# Designing a minibinder for glutathione S-transferase

The target was a glutathione S-transferase from Sphingomonadales.

Target sequence: MKLYTSRGVANGRKVRAVASHLRLKLDLIWLDYFTGDVFSDAFARLNPTLRLPVLDDDGFLLWESTAIIQYLCGKVPGNDLYPEDPRVRADINRWLSWDLAHYNQHYSLLSLESVVKPKLLGLPNDEQAIRWAIPHLHANAAILDAHLSGRRYMVGDRISLADYAIGASEFFQHRLPFDWSGYPNINAFYDLMRAEPHLASTAVEPEEMGRRPEGARPFMEQSDPSSAARRFDHSAA

Starting binder sequence: MKFDFSLLSPEDAMRLVYFLSKMKTPEAEKIIKSLLKFVEKMLKKTDKPFSKEFFEVQIEIIKEKLKKMKE

A model of the two together, with the target as the first chain:
């Protein structure tokens, strides 16, 4: 399986960590945000939303990192990350949805305005966006911290997709202009996930984020767009 | 149309350019030209090497999309 990704970004780390946990091999195809690879016709044939990551499983193209990790679990019957028991799965799914719709919205906005723009791109902060995001992140952090009280993991007594999905953003935690001192259970959770070998192996230094690794395989235009189109047409039929 | 490009993430701005360039309308071209002027203004104001490199890449891509809209 191929994974089109950029280095150090949370959504790519989420997929890589889950694949590593499942012992699934990914051939990484690196994109570099500074070269504009994502904003090309070649990449649009892989993902019409022009976002990373994208999984290519033998011509089956899938984007949305949360959909990808669910798909990967489906390839490993009996896996521990995404049990088939409908109540356990529903519990994991609600936290995946909650993270995407609520927690990650404000967390990512602060990451963009406080880290990505000033540190990686040399752009000024949007102070209005930061002022808006902080109280909303506090509201969601209070919910998350209360849930994690007396828990090591988001769901049950072992690591699941919910932990990788929420924990994959750990890089930004202490880089945000956000006071985490009121959320000891979130702090413990991020420390746990930061130490998880499957996730830790995907960590980067700030100057490496969004850049292609030196000597790594470059993104190359797919030479066979007709193969992807035929598979898409079969799924639409 | 009057649009505050400073509210977009850099990535969303480039996505907007991509999709507008496929429309090939005078209205889409006008928006893309306005974004180009905005990015050129940001390039002139920046004193950081990473910002300069990033804006130069953005400008190159935007100009190529404008050229292809006329073809």
């Amino acid at each position: 399986m191929k994974l089109y990704t950029s280095r150090g970004v949370a959504n790519g780390r989420k997929v890589r960590a889950v694949a590593s946990h499942l012992r699934l091999k990914l051939d990484l195809i690196w994109l570099d945000y500074f070269t504009g690879d994502v904003f090309s016709d070649a990449f649009a044939r892989l993902n019409p939303t022009l976002r990373l990551p994208v999984l290519d499983d033998d011509g089956f193209l899938l984007w949305e990192s949360t959909a990808i990790i669910q798909y990967l679990c489906g390839k490993v019957p009996g896996n521990d990350l995404y049990p088939e028991d409908p109540r356990v799965r529903a519990d994991i799914n609600r936290w995946l949805s909650w993270d995407l719709a609520h927690y990650n919205q404000h967390y990512s906005l602060l990451s963009l305005e406080s880290v990505v723009k000033p540190k990686l791109l040399g752009l000024p902060n949007d102070e209005q966006a930061i002022r808006w995001a902080i109280p909303h992140l506090h509201a969601n952090a209070a919910i998350l911290d209360a849930h994690l009280s007396g828990r090591r993991y988001m769901v049950g007594d072992r690591i699941s997709l919910a932990d990788y999905a929420i924990g994959a953003s750990e890089f930004f935690q202490h880089r945000l202009p956000f006071d985490w001192s009121g959320y000891p259970n979130i702090n413990a959770f991020y420390d746990l996930m930061r130490a998880e070998p499957h996730l830790a192996s995907t960590a980067v230094e700030p100057e490496e984020m969004g850049r292609r690794p030196e000597g790594a395989r470059p993104f190359m235009e797919q030479s066979d767009p007709s193969s992807a189109a035929r598979r898409f047409d079969h799924s639409a039929a | 149309m009057k649009f505050d490009f400073s509210l977009l993430s850099p990535e969303d701005a480039m996505r907007l350019v991509y999709f507008l360039s496929k429309m090939k309308t005078p209205e889409a071209e006008k928006i893309i030209k306005s974004l180009l002027k905005f990015v050129e203004k940001m390039l002139k104001k920046t004193d950081k090497p990473f910002s300069k490199e990033f804006f130069e890449v953005q400008i190159e891509i935007i100009k190529e999309k404008l050229k292809k809209m006329k073809e």

All structures and effects on binding described here were computed, and none was measured experimentally.

## The target's aromatic patch

The first candidate carried E11→V in the binder's first helix. Following this swap, the binder was predicted to bind about as strongly as before. Valine lay against target Y33 and F39 just as glutamate had, suggesting that the negative charge contributed little beside these rings. The starting design remained the running best.

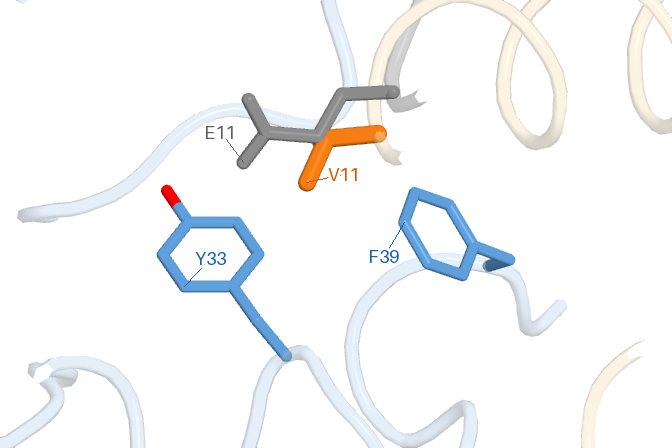
Binder E11→V beside target Y33 and F39, with the old side chain gray, the new one orange and target residues blue. Each close-up shows one of several predicted models, with close polar atoms joined by dashes; the description keeps to bonds found in a majority of the models.

With F50→I and F54→M, both in the third helix, the modelled binder held the target more firmly. F50 had only grazed target F34, L120 and L121, whereas isoleucine settled against F34, L121 and R211. Binder position 54 shifted from target L121 to F34. The branched isoleucine and flexible methionine may have fitted this hydrophobic surface better than two rigid rings, though neither swap was tested alone. Both were carried forward.

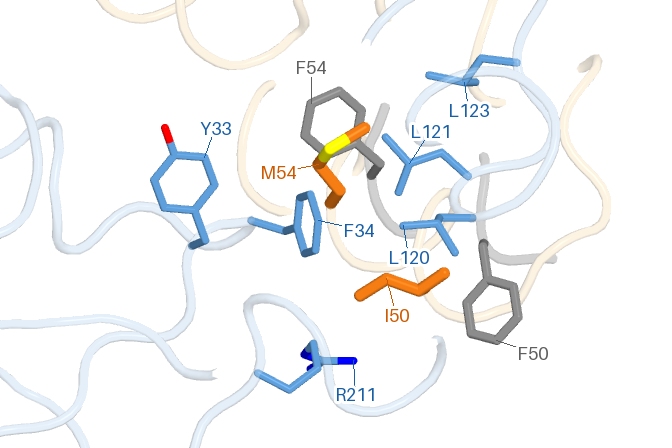
Binder F50→I and F54→M with target F34, L120, L121 and R211.

When E11→F was applied, binding was expected to strengthen. Phenylalanine kept glutamate's contacts with target Y33 and F39 and also reached F34. Since valine had made little difference here, the gain probably came from a large ring meeting other rings, beyond simply removing a charge. F11 joined the running best.

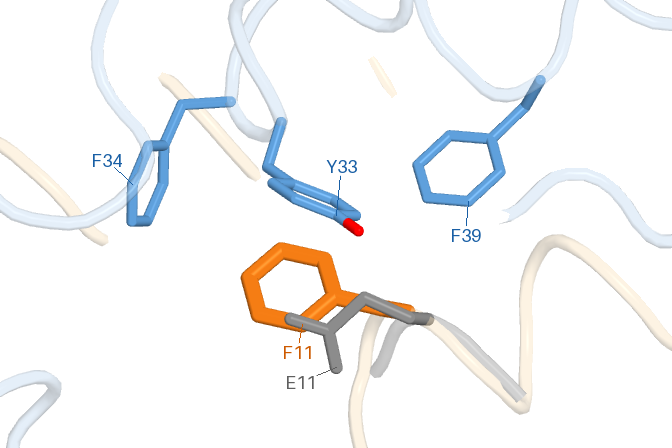
Binder E11→F with target Y33, F34 and F39.

## The first helix and target R51

Predictions for R15→D suggested far poorer binding. Arginine had stretched along target F39, L50 and R51 and donated a hydrogen bond to the L50 backbone, despite the positive charge of R51 nearby. The short aspartate traded all of this for a salt bridge with R51. Reach and backbone bonding apparently mattered more than pairing opposite charges, and R15 stayed.

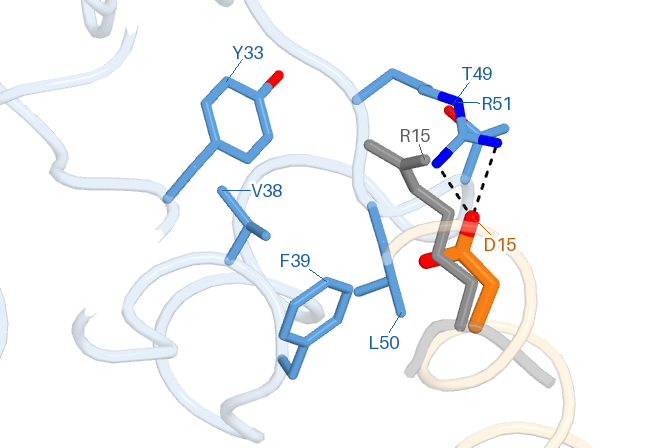
Binder R15→D with target F39, L50 and R51.

Relative to the running best, D12→Y with M14→F greatly weakened the predicted association. D12 had formed a salt bridge with target R51, which the neutral tyrosine scarcely met. At binder position 14, phenylalanine rested on target F39 as methionine had. The lost salt bridge was a plausible cause, but the bulkier residue at 14 could also have contributed. Neither swap was kept.

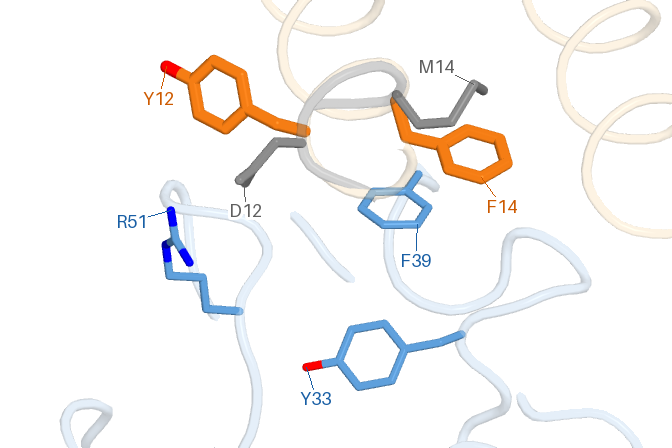
Binder D12→Y and M14→F with target Y33, F39 and R51.

## The binder's loops

Following L7→S in the opening loop and V57→N in the third helix, the binder was predicted to bind more strongly. Leucine had only brushed a charged patch of target E113, K117 and D126. Serine hydrogen-bonded to D126, and its binder neighbour S6 began doing so too. Meanwhile, position 57 gave up its contact with target T35. A small hydroxyl group likely suited the charged patch better than a hydrocarbon, although the two effects were not separated. Both swaps entered the running best.

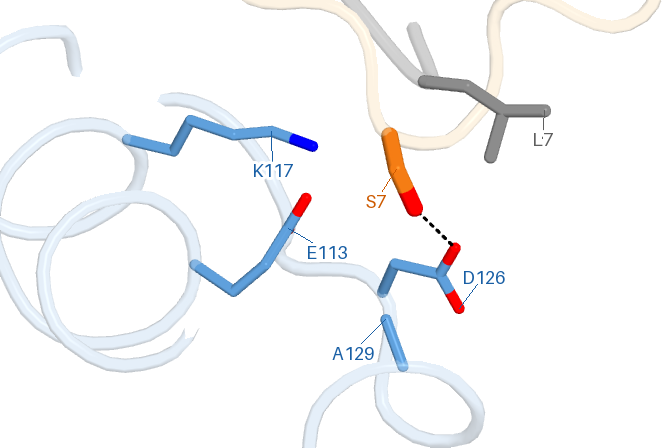
Binder L7→S with target E113, K117, D126 and A129.

With T46→A in the loop before the third helix and S51→V within that helix, the modelled binder held the target about as firmly. Both original residues had hydrogen-bonded to the backbone of target L121. Alanine merely skimmed target G122 and L123, while valine kept only the packing against L121. New hydrogen bonds from binder K48 to the backbone of target K119 and L120 may have compensated. The running best was unchanged.

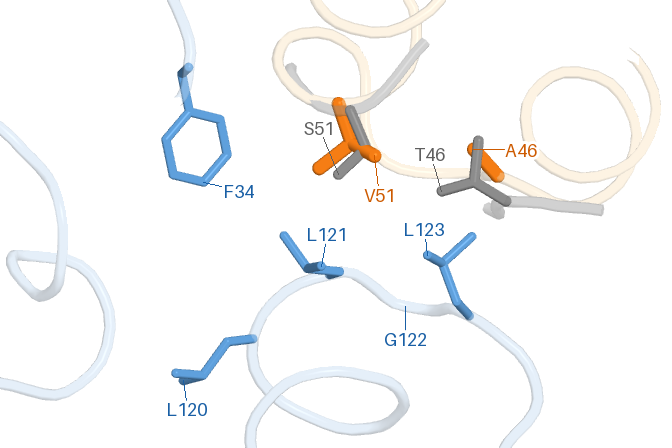
Binder T46→A and S51→V with target L120, L121, G122 and L123.

## Along the first helix and the loop before it

When Y18→L was applied, binding was expected to weaken. Tyrosine had hydrogen-bonded to target D41 while lying against D41, A44 and L50. Leucine touched target F39 and L50 but had no polar group to offer D41. This site seemed to reward a ring tipped with a hydroxyl, and Y18 was retained.

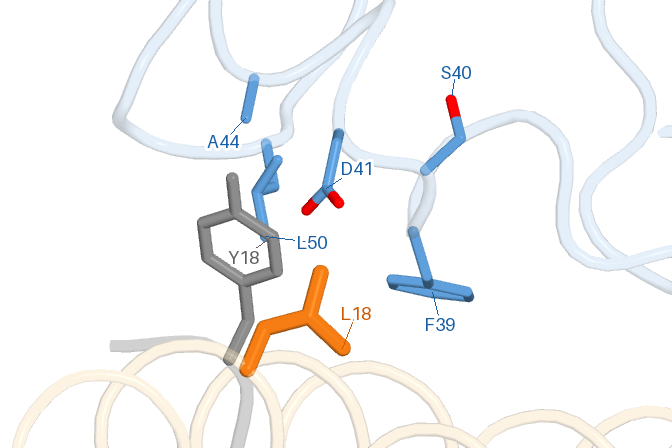
Binder Y18→L with target F39, D41, A44 and L50.

Modelling F11→S together with K67→F suggested poorer binding. In the running best, F11 now touched target Y33, F39 and L121, of which the small serine reached only F39. Position 67, in the binder's third helix, made no lasting target contact before or after. That pointed to lost hydrophobic packing at 11, without excluding an indirect effect from 67. The candidate was set aside.

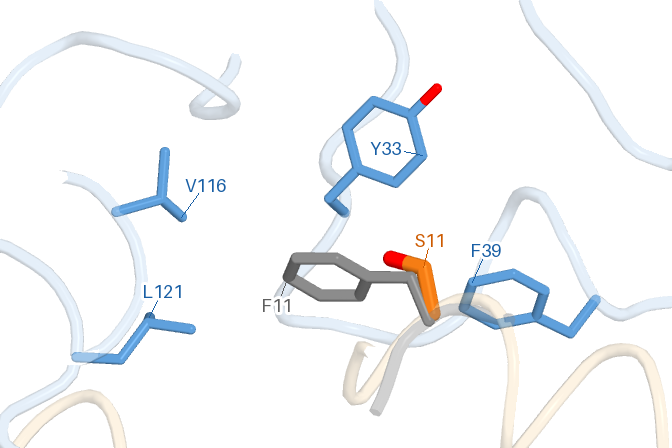
Binder F11→S with target Y33, F39, V116 and L121.

Relative to the running best, S6→Y in the opening loop hardly altered the predicted association. Serine had hydrogen-bonded to target D126 and, through its own backbone, to target K117. Tyrosine instead leaned on target A129 and bonded to its backbone, while binder S7 switched from target D126 to E113. One polar arrangement apparently substituted for another, and S6 stayed.

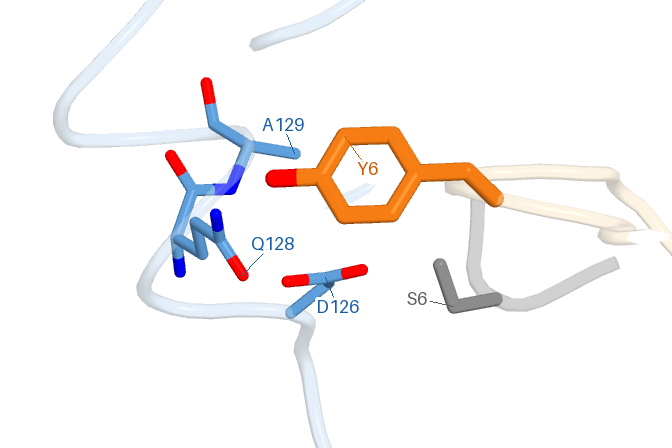
Binder S6→Y with target D126, Q128 and A129.

Following F11→E and the second-helix swap M42→N, the binder was predicted to bind more weakly. Glutamate still met target Y33 and F39 but no longer L121, while asparagine touched target L123 as methionine had. The result agreed with the earlier preference for phenylalanine at 11, though placing a polar amide against leucine may also have cost something. Both swaps were dropped.

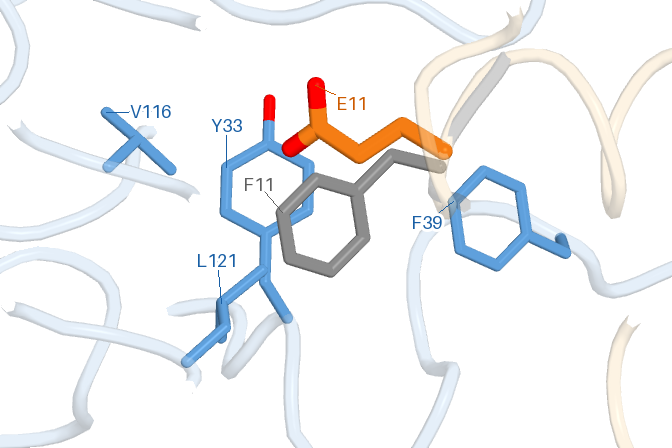
Binder F11→E with target Y33, F39, V116 and L121.

With Y18→N, the modelled binder held the target less firmly. Asparagine kept the contact with target L50 but lost those with D41 and A44, and the salt bridge from binder K22 to D41 also disappeared. Neither leucine's hydrophobicity nor asparagine's polarity had replaced tyrosine, probably because the site needed both length and a hydrogen-bonding tip. Y18 remained.

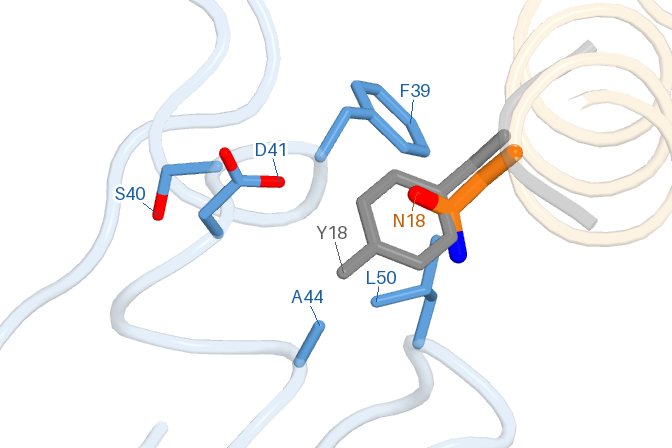
Binder Y18→N with target D41, A44 and L50.

## The backbone at target G122

When the loop swap D47→N was applied, binding was expected to remain about the same. Both residues made a backbone-to-backbone hydrogen bond with target G122, and asparagine added some packing there. A bond between main chains needs no particular side-chain charge, which likely explained the tolerance. The running best kept D47.

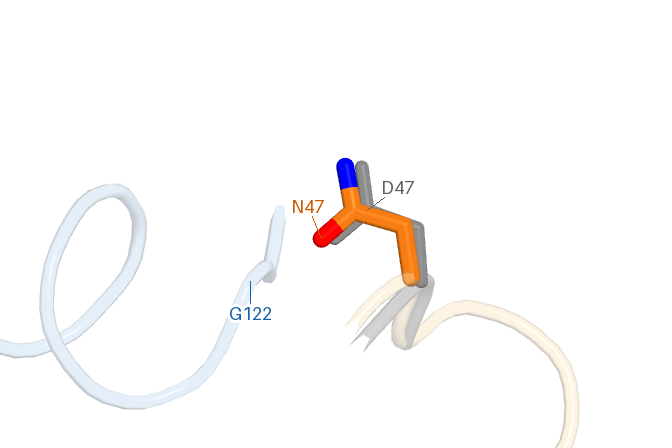
Binder D47→N with target G122.

## The helices facing target F34, F39 and L50

Predictions for R15→Q with F19→W, both in the first helix, suggested far poorer binding. Glutamine touched target L50 and hydrogen-bonded to R51, but lacked arginine's contact with F39 and its hydrogen bonds to Y33 and the L50 backbone. F19 had rested on target T49 and L50, whereas tryptophan lay against P48 and bonded to its backbone. Binder S6 and S7 also let go of target D126. Losing arginine probably hurt again, though tryptophan's share was unknown. Neither swap was kept.

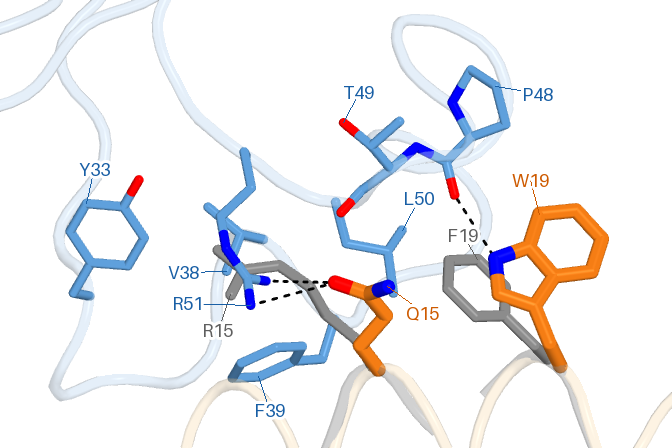
Binder R15→Q and F19→W with target Y33, F39, P48, T49, L50 and R51.

Relative to the running best, M54→I with E64→D, both in the third helix, weakened the predicted association. Isoleucine touched target F34 as methionine had, and position 64 made no stable target contact in either form. Elsewhere, target F34 exchanged binder I50 for F11, and binder R15 lost its bond to target Y33. These shifts did not clearly explain the result. The candidate was set aside.

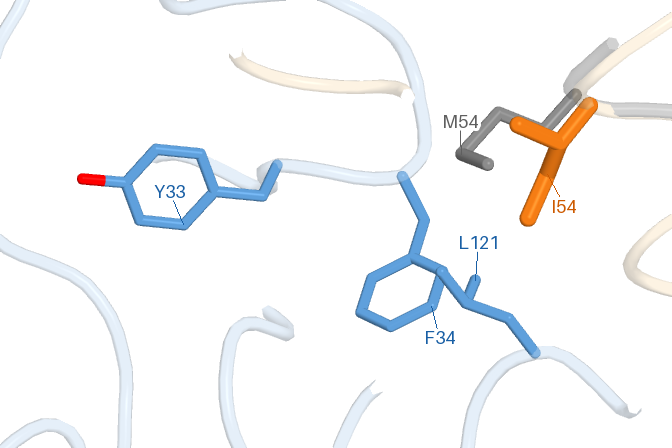
Binder M54→I with target Y33, F34 and L121.

Following R15→E and the second-helix swap K45→M, the binder was predicted to bind more weakly. Glutamate kept the contact with target F39 and formed a salt bridge with R51, but lost arginine's interactions with Y33 and L50. Methionine lay on target P124 as lysine had. Although the swaps came together, this matched the earlier inference that charge pairing could not replace arginine's packing and hydrogen bonds. Neither was carried forward.

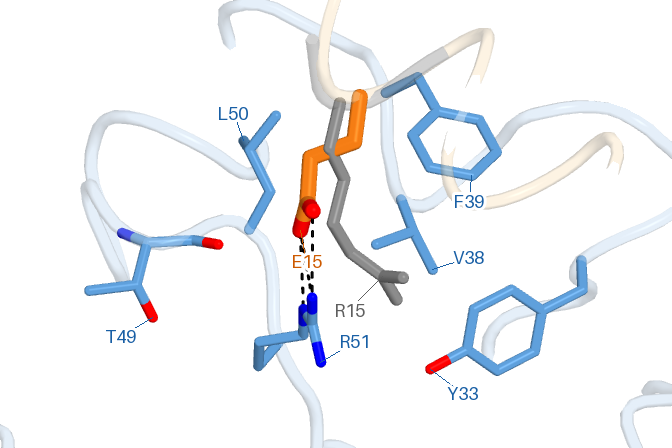
Binder R15→E with target Y33, F39, L50 and R51.

## The whole interface

The best design overall combined L7→S, E11→F, F50→I, F54→M and V57→N. It was predicted to bind far better than the starting design, and its interface was modelled with confidence.

Final binder sequence: MKFDFSSLSPFDAMRLVYFLSKMKTPEAEKIIKSLLKFVEKMLKKTDKPISKEMFENQIEIIKEKLKKMKE

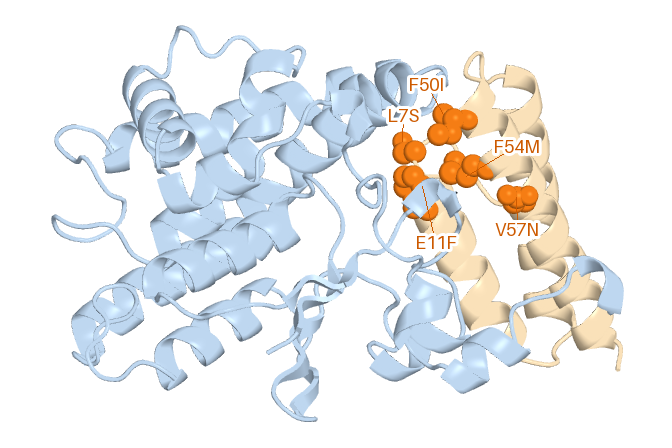
The final complex, with the target pale blue, the binder pale orange and side chains that differ from the start as orange spheres.

The predictions favored a first helix with phenylalanine at 11 against target Y33, F39 and L121, arginine at 15 reaching the target's L50 backbone, and tyrosine at 18 bonding to target D41. Binder D12 and K22 added salt bridges to target R51 and D41, respectively.

On the evidence of paired swaps, they also favored isoleucine at 50 and methionine at 54 against target F34, and a small polar residue at 7 beside target D126. Binder positions 6, 46, 47 and 51 tolerated the swaps tried.

The predictions argued against giving up the rings at binder positions 11 and 18 and, less directly, against putting bulky aromatics at 12 and 14 together. Above all, they favored keeping binder R15 despite the like charge of target R51: every candidate that replaced it was predicted to bind more weakly, even those that gained a salt bridge.